Researcher: We have two sequences to work from. The target is a group 1 truncated hemoglobin from Pseudomonadota, possibly one domain of a longer protein: MSNALKVLLACTLLAGGCAQSVQSPQSLYAELGGQAGIDRIVDGLLWEIAEDAEIRALFADTDIQRFRNKLAEQLCAVSDGPCVYTGDSMRETHRHLAVTSAQFNRLVDDLIRVMERERIATGAQNALLQRLAAMRGDIVAE
The binder is a 65-residue minibinder, and its starting sequence is: EETIYFIFNKEDKIIEFEVEIGGKIIRKTFPLYFSDDDDDDDDYIADIIYIYKKMFQRYVKELLQ

A model of the two together, with the target as the first chain:
Amino acid sequence: MSNALKVLLACTLLAGGCAQSVQSPQSLYAELGGQAGIDRIVDGLLWEIAEDAEIRALFADTDIQRFRNKLAEQLCAVSDGPCVYTGDSMRETHRHLAVTSAQFNRLVDDLIRVMERERIATGAQNALLQRLAAMRGDIVAE
Amino acid sequence: EETIYFIFNKEDKIIEFEVEIGGKIIRKTFPLYFSDDDDDDDDYIADIIYIYKKMFQRYVKELLQ
Repeated sequence: MSNALKVLLACTLLAGGCAQSVQSPQSLYAELGGQAGIDRIVDGLLWEIAEDAEIRALFADTDIQRFRNKLAEQLCAVSDGPCVYTGDSMRETHRHLAVTSAQFNRLVDDLIRVMERERIATGAQNALLQRLAAMRGDIVAE
Repeated sequence: EETIYFIFNKEDKIIEFEVEIGGKIIRKTFPLYFSDDDDDDDDYIADIIYIYKKMFQRYVKELLQ
């Protein structure tokens, strides 16, 4: 009897929590799957970059761990998540990489492939892509 | 194969895409978010159009499902 009562109380608390979570339209961060979803996107993108002969060489001298951590932080901040980006400006970060327009478009294609595999809703994918488009001028070297 | 048409309206900061698939005309307008300082770079504009075209193609795919 007491164990069945504990289960019922836990379900009641969860239901109460769901009622408290009646909230404004979800942020892009939430639509991407929160921190866990962003981590999956970032890890997936690093995999795609490693497999992509067109752009892999850009990252040959990159501290991959640092890059991963800053990219996750940036996507969290860009998606209105509860994060503060603490790295160098996007322009400073990309000045040394010399990313071309063609390589930028490859990165966009790789990112789309990851978000499809992670089954992120099309609206959320497009919202992220639109925000990243606004940052293109800080990423691509001339 | 289907041709995607677009109109890039810098003054109004919008881009509109159109495609005809199976006799249906699908249109979508996107607001553009970019710095006016960057709009003199032809490669910049082409890359922006590339991204928004990807967004449109994904929109069309979802509508047809």
Where do the two meet?

Modeller: Mostly along one long binder helix, starting near D43. It lies against target helices that present S101, F104, N105, V108, D109, I112, E116, T122, Q125, N126, L129, Q130 and A133, with the target's R136 at one edge. On the binder, I51 fills a greasy patch formed by the target's F104, V108, L129 and A133. M55 packs on N126, L129 and Q130, and Y52 sits on Q130. Charged pairs surround this core: the binder's D47 with R136, K54 with D109, and R58 with E116. Every structure and every binding outcome we discuss is computed; nothing has been tested at the bench.

Researcher: Start with Y44, at the beginning of the helix, where the tyrosine packs on the target's R136. What does Y44L do?

Modeller: Predicted binding is unchanged, so the starting design remains the running best. L44 still packs on R136 and also reaches V140 of the target. Elsewhere, E62 gains an H-bond to T122, while D47 loses one to N105, and I48 and R58 each lose a packing contact. A plausible inference is that leucine's greasy side chain replaces the tyrosine's packing well enough to leave the balance level.

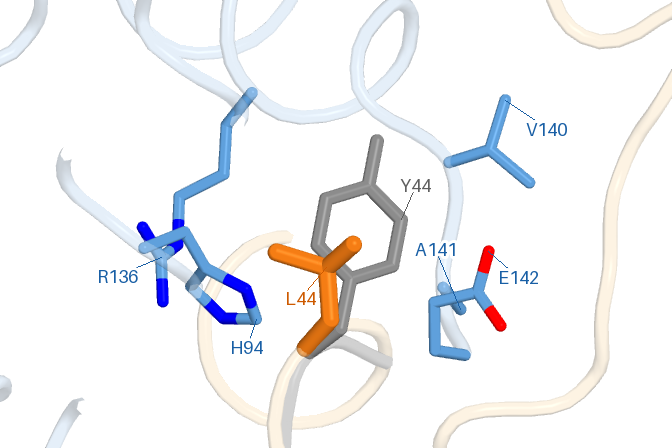
Close-up of Y44L, with the old side chain in gray, the new one in orange and the target's H94, R136, V140, A141 and E142 in blue. Only one of the repeated predictions is pictured each time, with dashes for its possible hydrogen bonds; the text follows the consensus of the predictions, so the two can differ.

Researcher: The next variant joins two mutations, Y44E/I51H. One puts an acid near R136, and the other puts a polar ring into the greasy patch. How does it fare?

Modeller: It is predicted to bind more weakly, and the running best stays as it is. The model doesn't settle on a docked arrangement it trusts, so the new contacts of E44 and H51 can't be read. Histidine is more polar than isoleucine and probably suits F104, V108, L129 and A133 poorly, but the pair doesn't show which mutation does the harm.

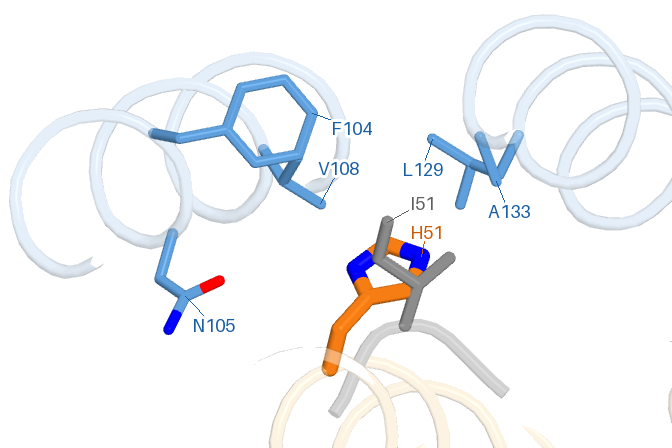
Close-up of I51H, with the target's F104, N105, V108, L129 and A133.

Researcher: What about a gentler change at the same helix position, I51V, alone?

Modeller: The variant is predicted to bind more tightly, and it becomes the running best. V51 touches the same four target residues as I51 did: F104, V108, L129 and A133. Valine is greasy too, only one carbon smaller, so perhaps it fits the pocket with less crowding. The contact list itself doesn't explain the gain.

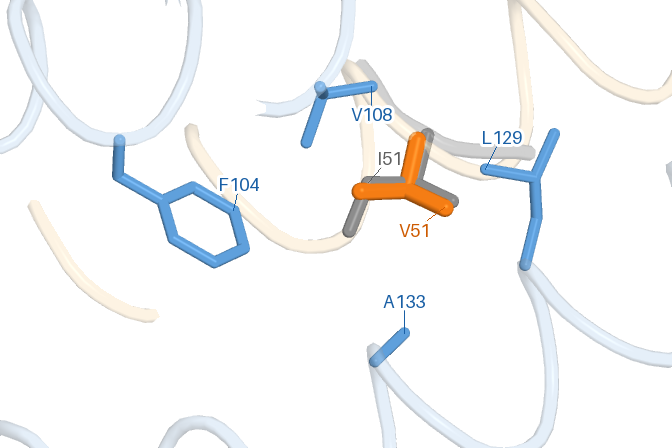
Close-up of I51V, with the target's F104, V108, L129 and A133.

Researcher: With V51 carried forward, consider R27T. This residue is on a strand of the binder.

Modeller: Predicted binding is unchanged, and the mutation isn't kept. Neither R27 nor T27 makes a lasting contact with the target, so losing a positive charge here has little direct way to matter.

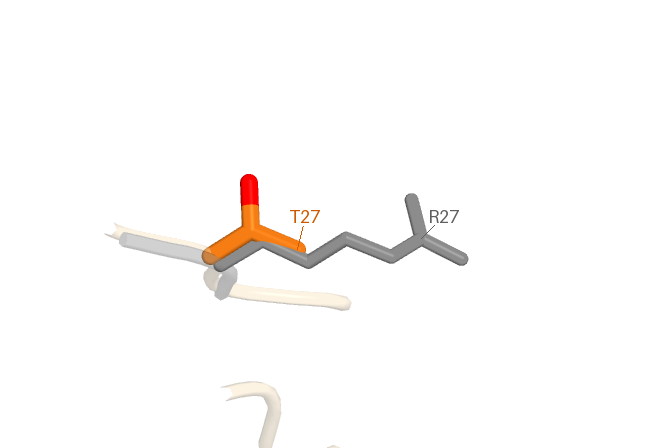
Close-up of R27T, where no target residue is close enough to be drawn.

Researcher: Now Y33E/D43E. Y33 is in a loop and packs on the target's Q130; D43 opens the helix, with only slight contact to S101 and R136.

Modeller: Together they improve predicted binding, and both are carried forward. E33 still packs on Q130, and E43 now packs on S101. Glutamate is one carbon longer than aspartate, which may help it reach S101. Since the mutations arrive together, neither can be given the credit.

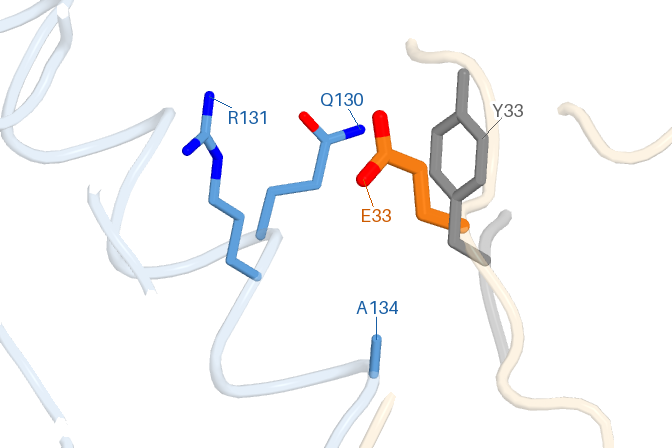
Close-up of Y33E, with the target's Q130, R131 and A134.

Researcher: Further down the helix, R58 has a salt bridge with the target's E116, packs on I112 and E116, and H-bonds to Q125. What happens with R58N?

Modeller: The variant is predicted to bind more tightly and is the new running best, despite giving up that salt bridge and the packing. The shorter N58 H-bonds to both Q125 and N126 of the target, and D47 regains an H-bond to N105. One inference is that a small polar side chain matches these two amides better than a long charged one does.

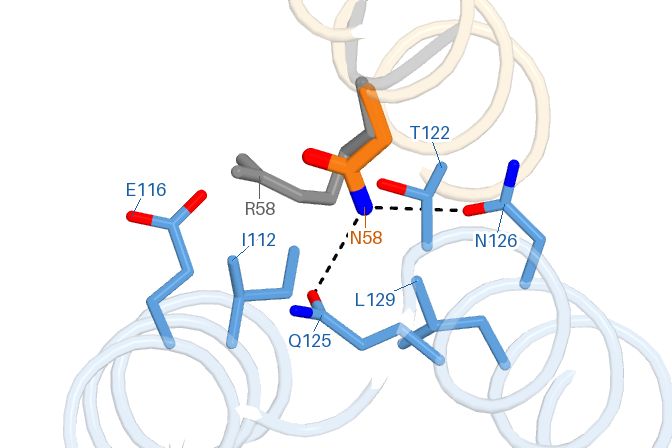
Close-up of R58N, with the target's I112, E116, T122, Q125, N126 and L129.

Researcher: Then take Y44Q/N58Y, which swaps the tyrosine at R136 for an amide and puts an aromatic ring where N58 now sits.

Modeller: It is predicted to bind far more weakly, and the running best is retained. No trustworthy docked arrangement emerges, so what Q44 and Y58 would touch is unknown. A bulky ring may be too large for the spot where N58 bonds to Q125 and N126, but Y44Q changes at the same time and could share the blame.

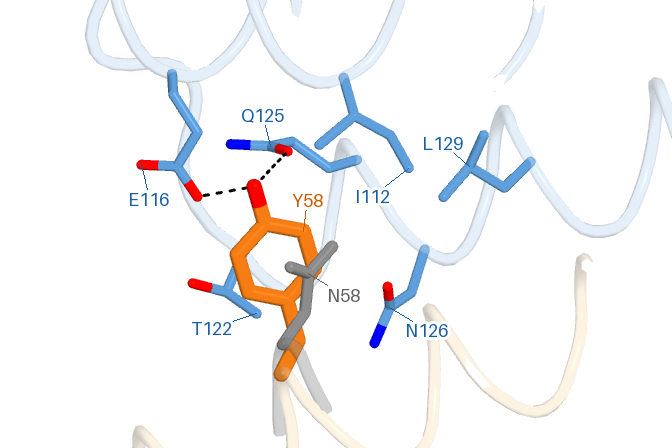
Close-up of N58Y, with the target's I112, E116, T122, Q125, N126 and L129.

Researcher: D47S/Y52F is another pair. D47 has a salt bridge with the target's R136 and H-bonds to S101 and N105; Y52 packs on Q130.

Modeller: Predicted binding is greatly reduced, so neither mutation is kept. S47 holds on to R136 through an H-bond and packing, but loses its contacts with S101, F104 and N105. F52 still packs on Q130. The contacts of E33 with Q130 and of E43 with S101 vanish as well. Serine's short side chain probably reaches less of the target, though the two mutations can't be separated here.

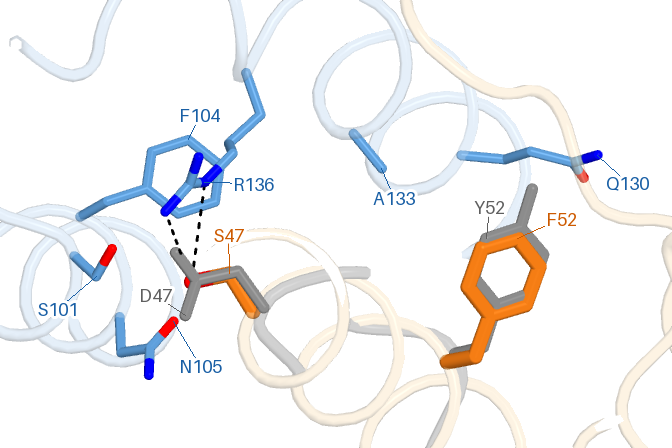
Close-up of D47S/Y52F, with the target's S101, F104, N105, Q130, A133 and R136.

Researcher: Y52 can be examined alone. What does Y52R do to that packing on Q130?

Modeller: The variant is predicted to bind far more weakly, and Y52 stays. The model offers no reliable placement for R52. This mutation stands alone, so the loss belongs to it: arginine brings a positive charge and removes the flat aromatic ring that rests on Q130, which is a likely reason.

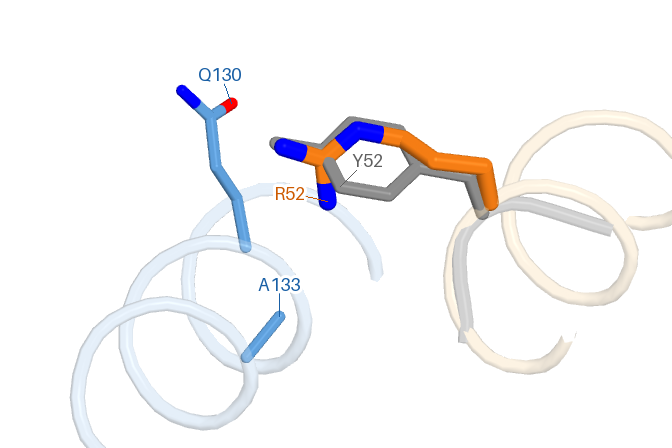
Close-up of Y52R, with the target's Q130 and A133.

Researcher: Next is E33R/M55L. E33 packs on the target's Q130 from the loop, while M55 packs on N126, L129 and Q130 from the helix.

Modeller: Predicted binding falls sharply, and the running best doesn't change. The docked position is too uncertain to give contacts for R33 or L55. The first mutation reverses a charge and the second alters the shape of a greasy side chain; the pair leaves open which matters more.

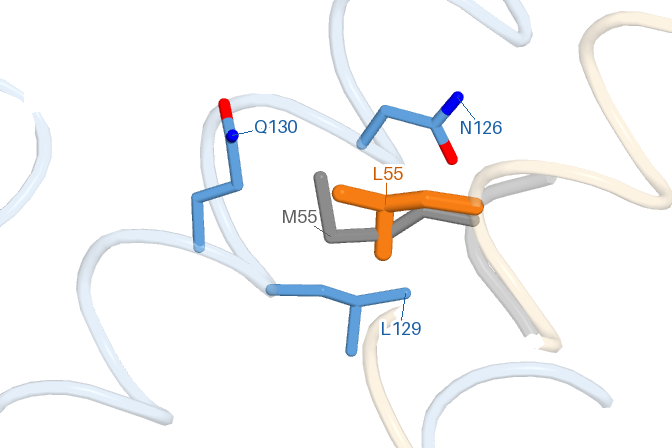
Close-up of M55L, with the target's N126, L129 and Q130.

Researcher: Back to N58, with its H-bonds to Q125 and N126. How about N58P?

Modeller: It is predicted to bind far more weakly, and N58 is kept. No dependable interface is found for P58. Proline can't make those side-chain H-bonds, and it tends to disrupt a helix, so the damage may extend beyond this one position.

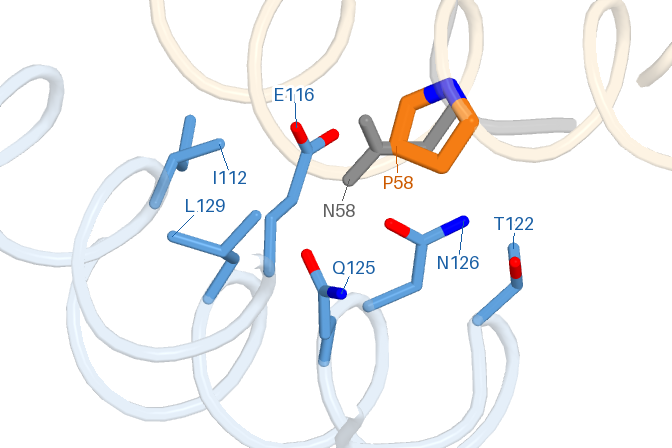
Close-up of N58P, laid onto the earlier design's pose, with the target's I112, E116, T122, Q125, N126 and L129.

Researcher: And M55F, a single mutation that replaces the methionine with an aromatic ring?

Modeller: Predicted binding is much reduced, so M55 remains. The contacts of F55 can't be assigned with any confidence. Phenylalanine is greasy as well, so lost greasiness is an unlikely cause; its stiff ring may simply not fit where the flexible methionine lies against N126, L129 and Q130.

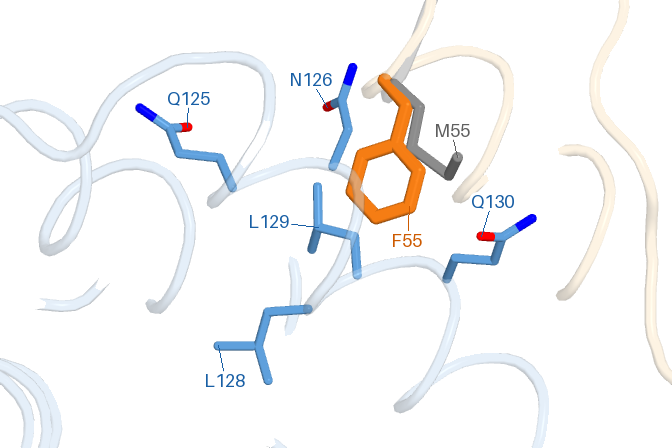
Close-up of M55F, laid onto the earlier design's pose, with the target's Q125, N126, L128, L129 and Q130.

Researcher: Y59 has only marginal contact with the target's T122 and N126. What does Y59D change?

Modeller: Predicted binding is unchanged, and the mutation isn't carried forward. D59 gains an H-bond to N126, while D47 loses its H-bond to N105. The gain and the loss may roughly cancel.

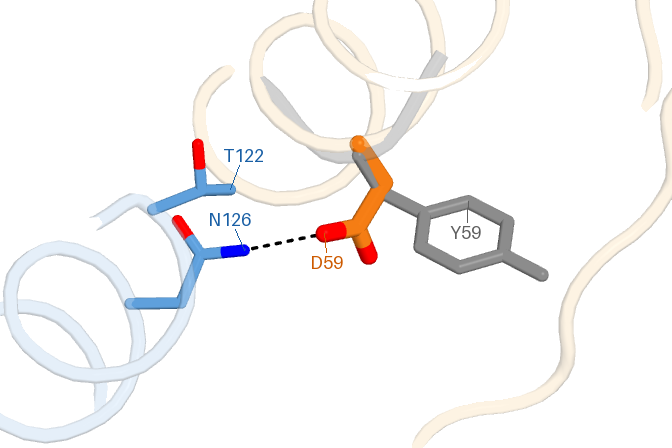
Close-up of Y59D, with the target's T122 and N126.

Researcher: M55 can be tested with another ring, this time one carrying a hydroxyl: M55Y.

Modeller: This variant is predicted to bind far more weakly, and the running best stands. Again there is no reliable pose from which to read contacts. Tyrosine shares phenylalanine's stiff bulk, which fits the idea that a ring is the wrong shape here.

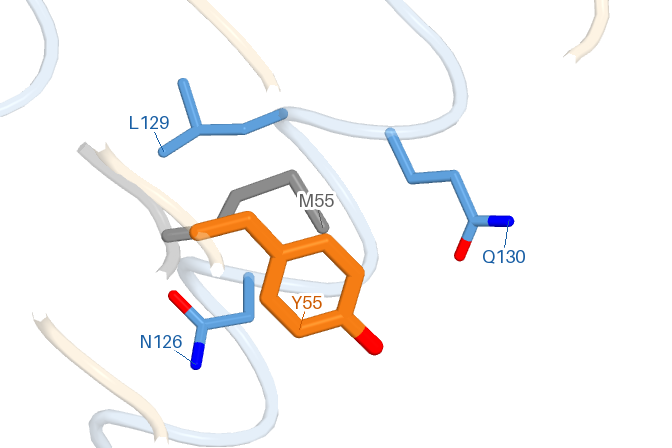
Close-up of M55Y, with the target's N126, L129 and Q130.

Researcher: Now D47Q alone. It removes the negative charge facing R136 but keeps a polar side chain.

Modeller: Predicted binding is improved, and Q47 joins the running best. That is surprising from its own contacts: D47 H-bonds to S101 and N105, packs on S101, F104 and R136, and has the salt bridge, whereas Q47 keeps only the packing on F104. Nearby, Y44 gains an H-bond to the backbone of the target's A133, and Y50 packs on V108. Those gains may help, but the contacts don't fully account for the result.

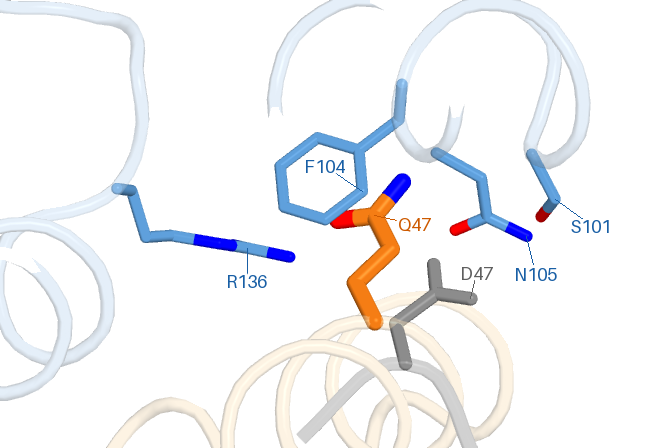
Close-up of D47Q, with the target's S101, F104, N105 and R136.

Researcher: One more pair, S35D/E62Y. S35 is a loop residue just grazing the target's A134, and E62 packs on T122 near the end of the helix.

Modeller: Predicted binding is unchanged, so the running best keeps S35 and E62. D35 forms a salt bridge with the target's R91, and Y62 still packs on T122, but Y44 loses its H-bond to the backbone of A133. The new charge pair may be offset by that loss.

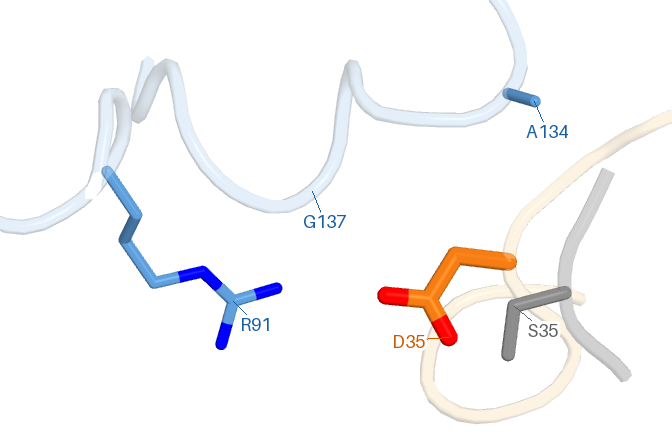
Close-up of S35D, with the target's R91, A134 and G137.

Researcher: Which design finishes as the overall best?

Modeller: The one carrying I51V, Y33E, D43E, R58N and D47Q. It is predicted to bind far more tightly than the starting design, and its modelled interface is confident. R136 of the target now pairs with the binder's D38 and D41, while K61 forms a salt bridge with E116. The final sequence is: EETIYFIFNKEDKIIEFEVEIGGKIIRKTFPLEFSDDDDDDDEYIAQIIYVYKKMFQNYVKELLQ

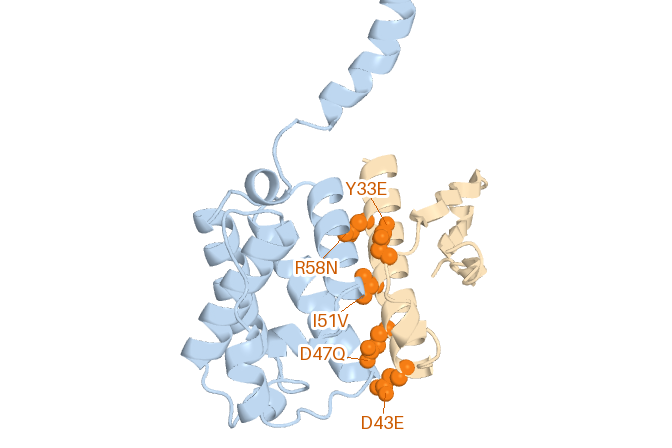
The whole final complex, with the target in pale blue, the binder in pale orange and the side chains that differ from the start as orange spheres.

Researcher: So what does this target want from a binder?

Modeller: The predictions favor a helix with a compact greasy side chain at 51, facing F104, L129 and A133; valine does better than isoleucine. At 55 they favor methionine, against N126, L129 and Q130. Phenylalanine and tyrosine each fail there alone, while leucine is tried only alongside E33R. At 52, keep tyrosine on Q130 and avoid arginine; phenylalanine remains unresolved, because it appears only with D47S.

At 58, a small amide that can H-bond to Q125 and N126 is favored over arginine, and proline is to be avoided. Tyrosine looks risky there, though it is tested only with Y44Q. At 47, glutamine is favored over aspartate, so a salt bridge to R136 from that position isn't essential. Position 44 accepts tyrosine or leucine against R136, while glutamate and glutamine appear only in weaker pairs. Glutamates at 33 and 43 are favored as a pair, with their separate shares unknown. Changes at 27 and 59 make little predicted difference, so the helix face from 47 to 58 deserves the most care.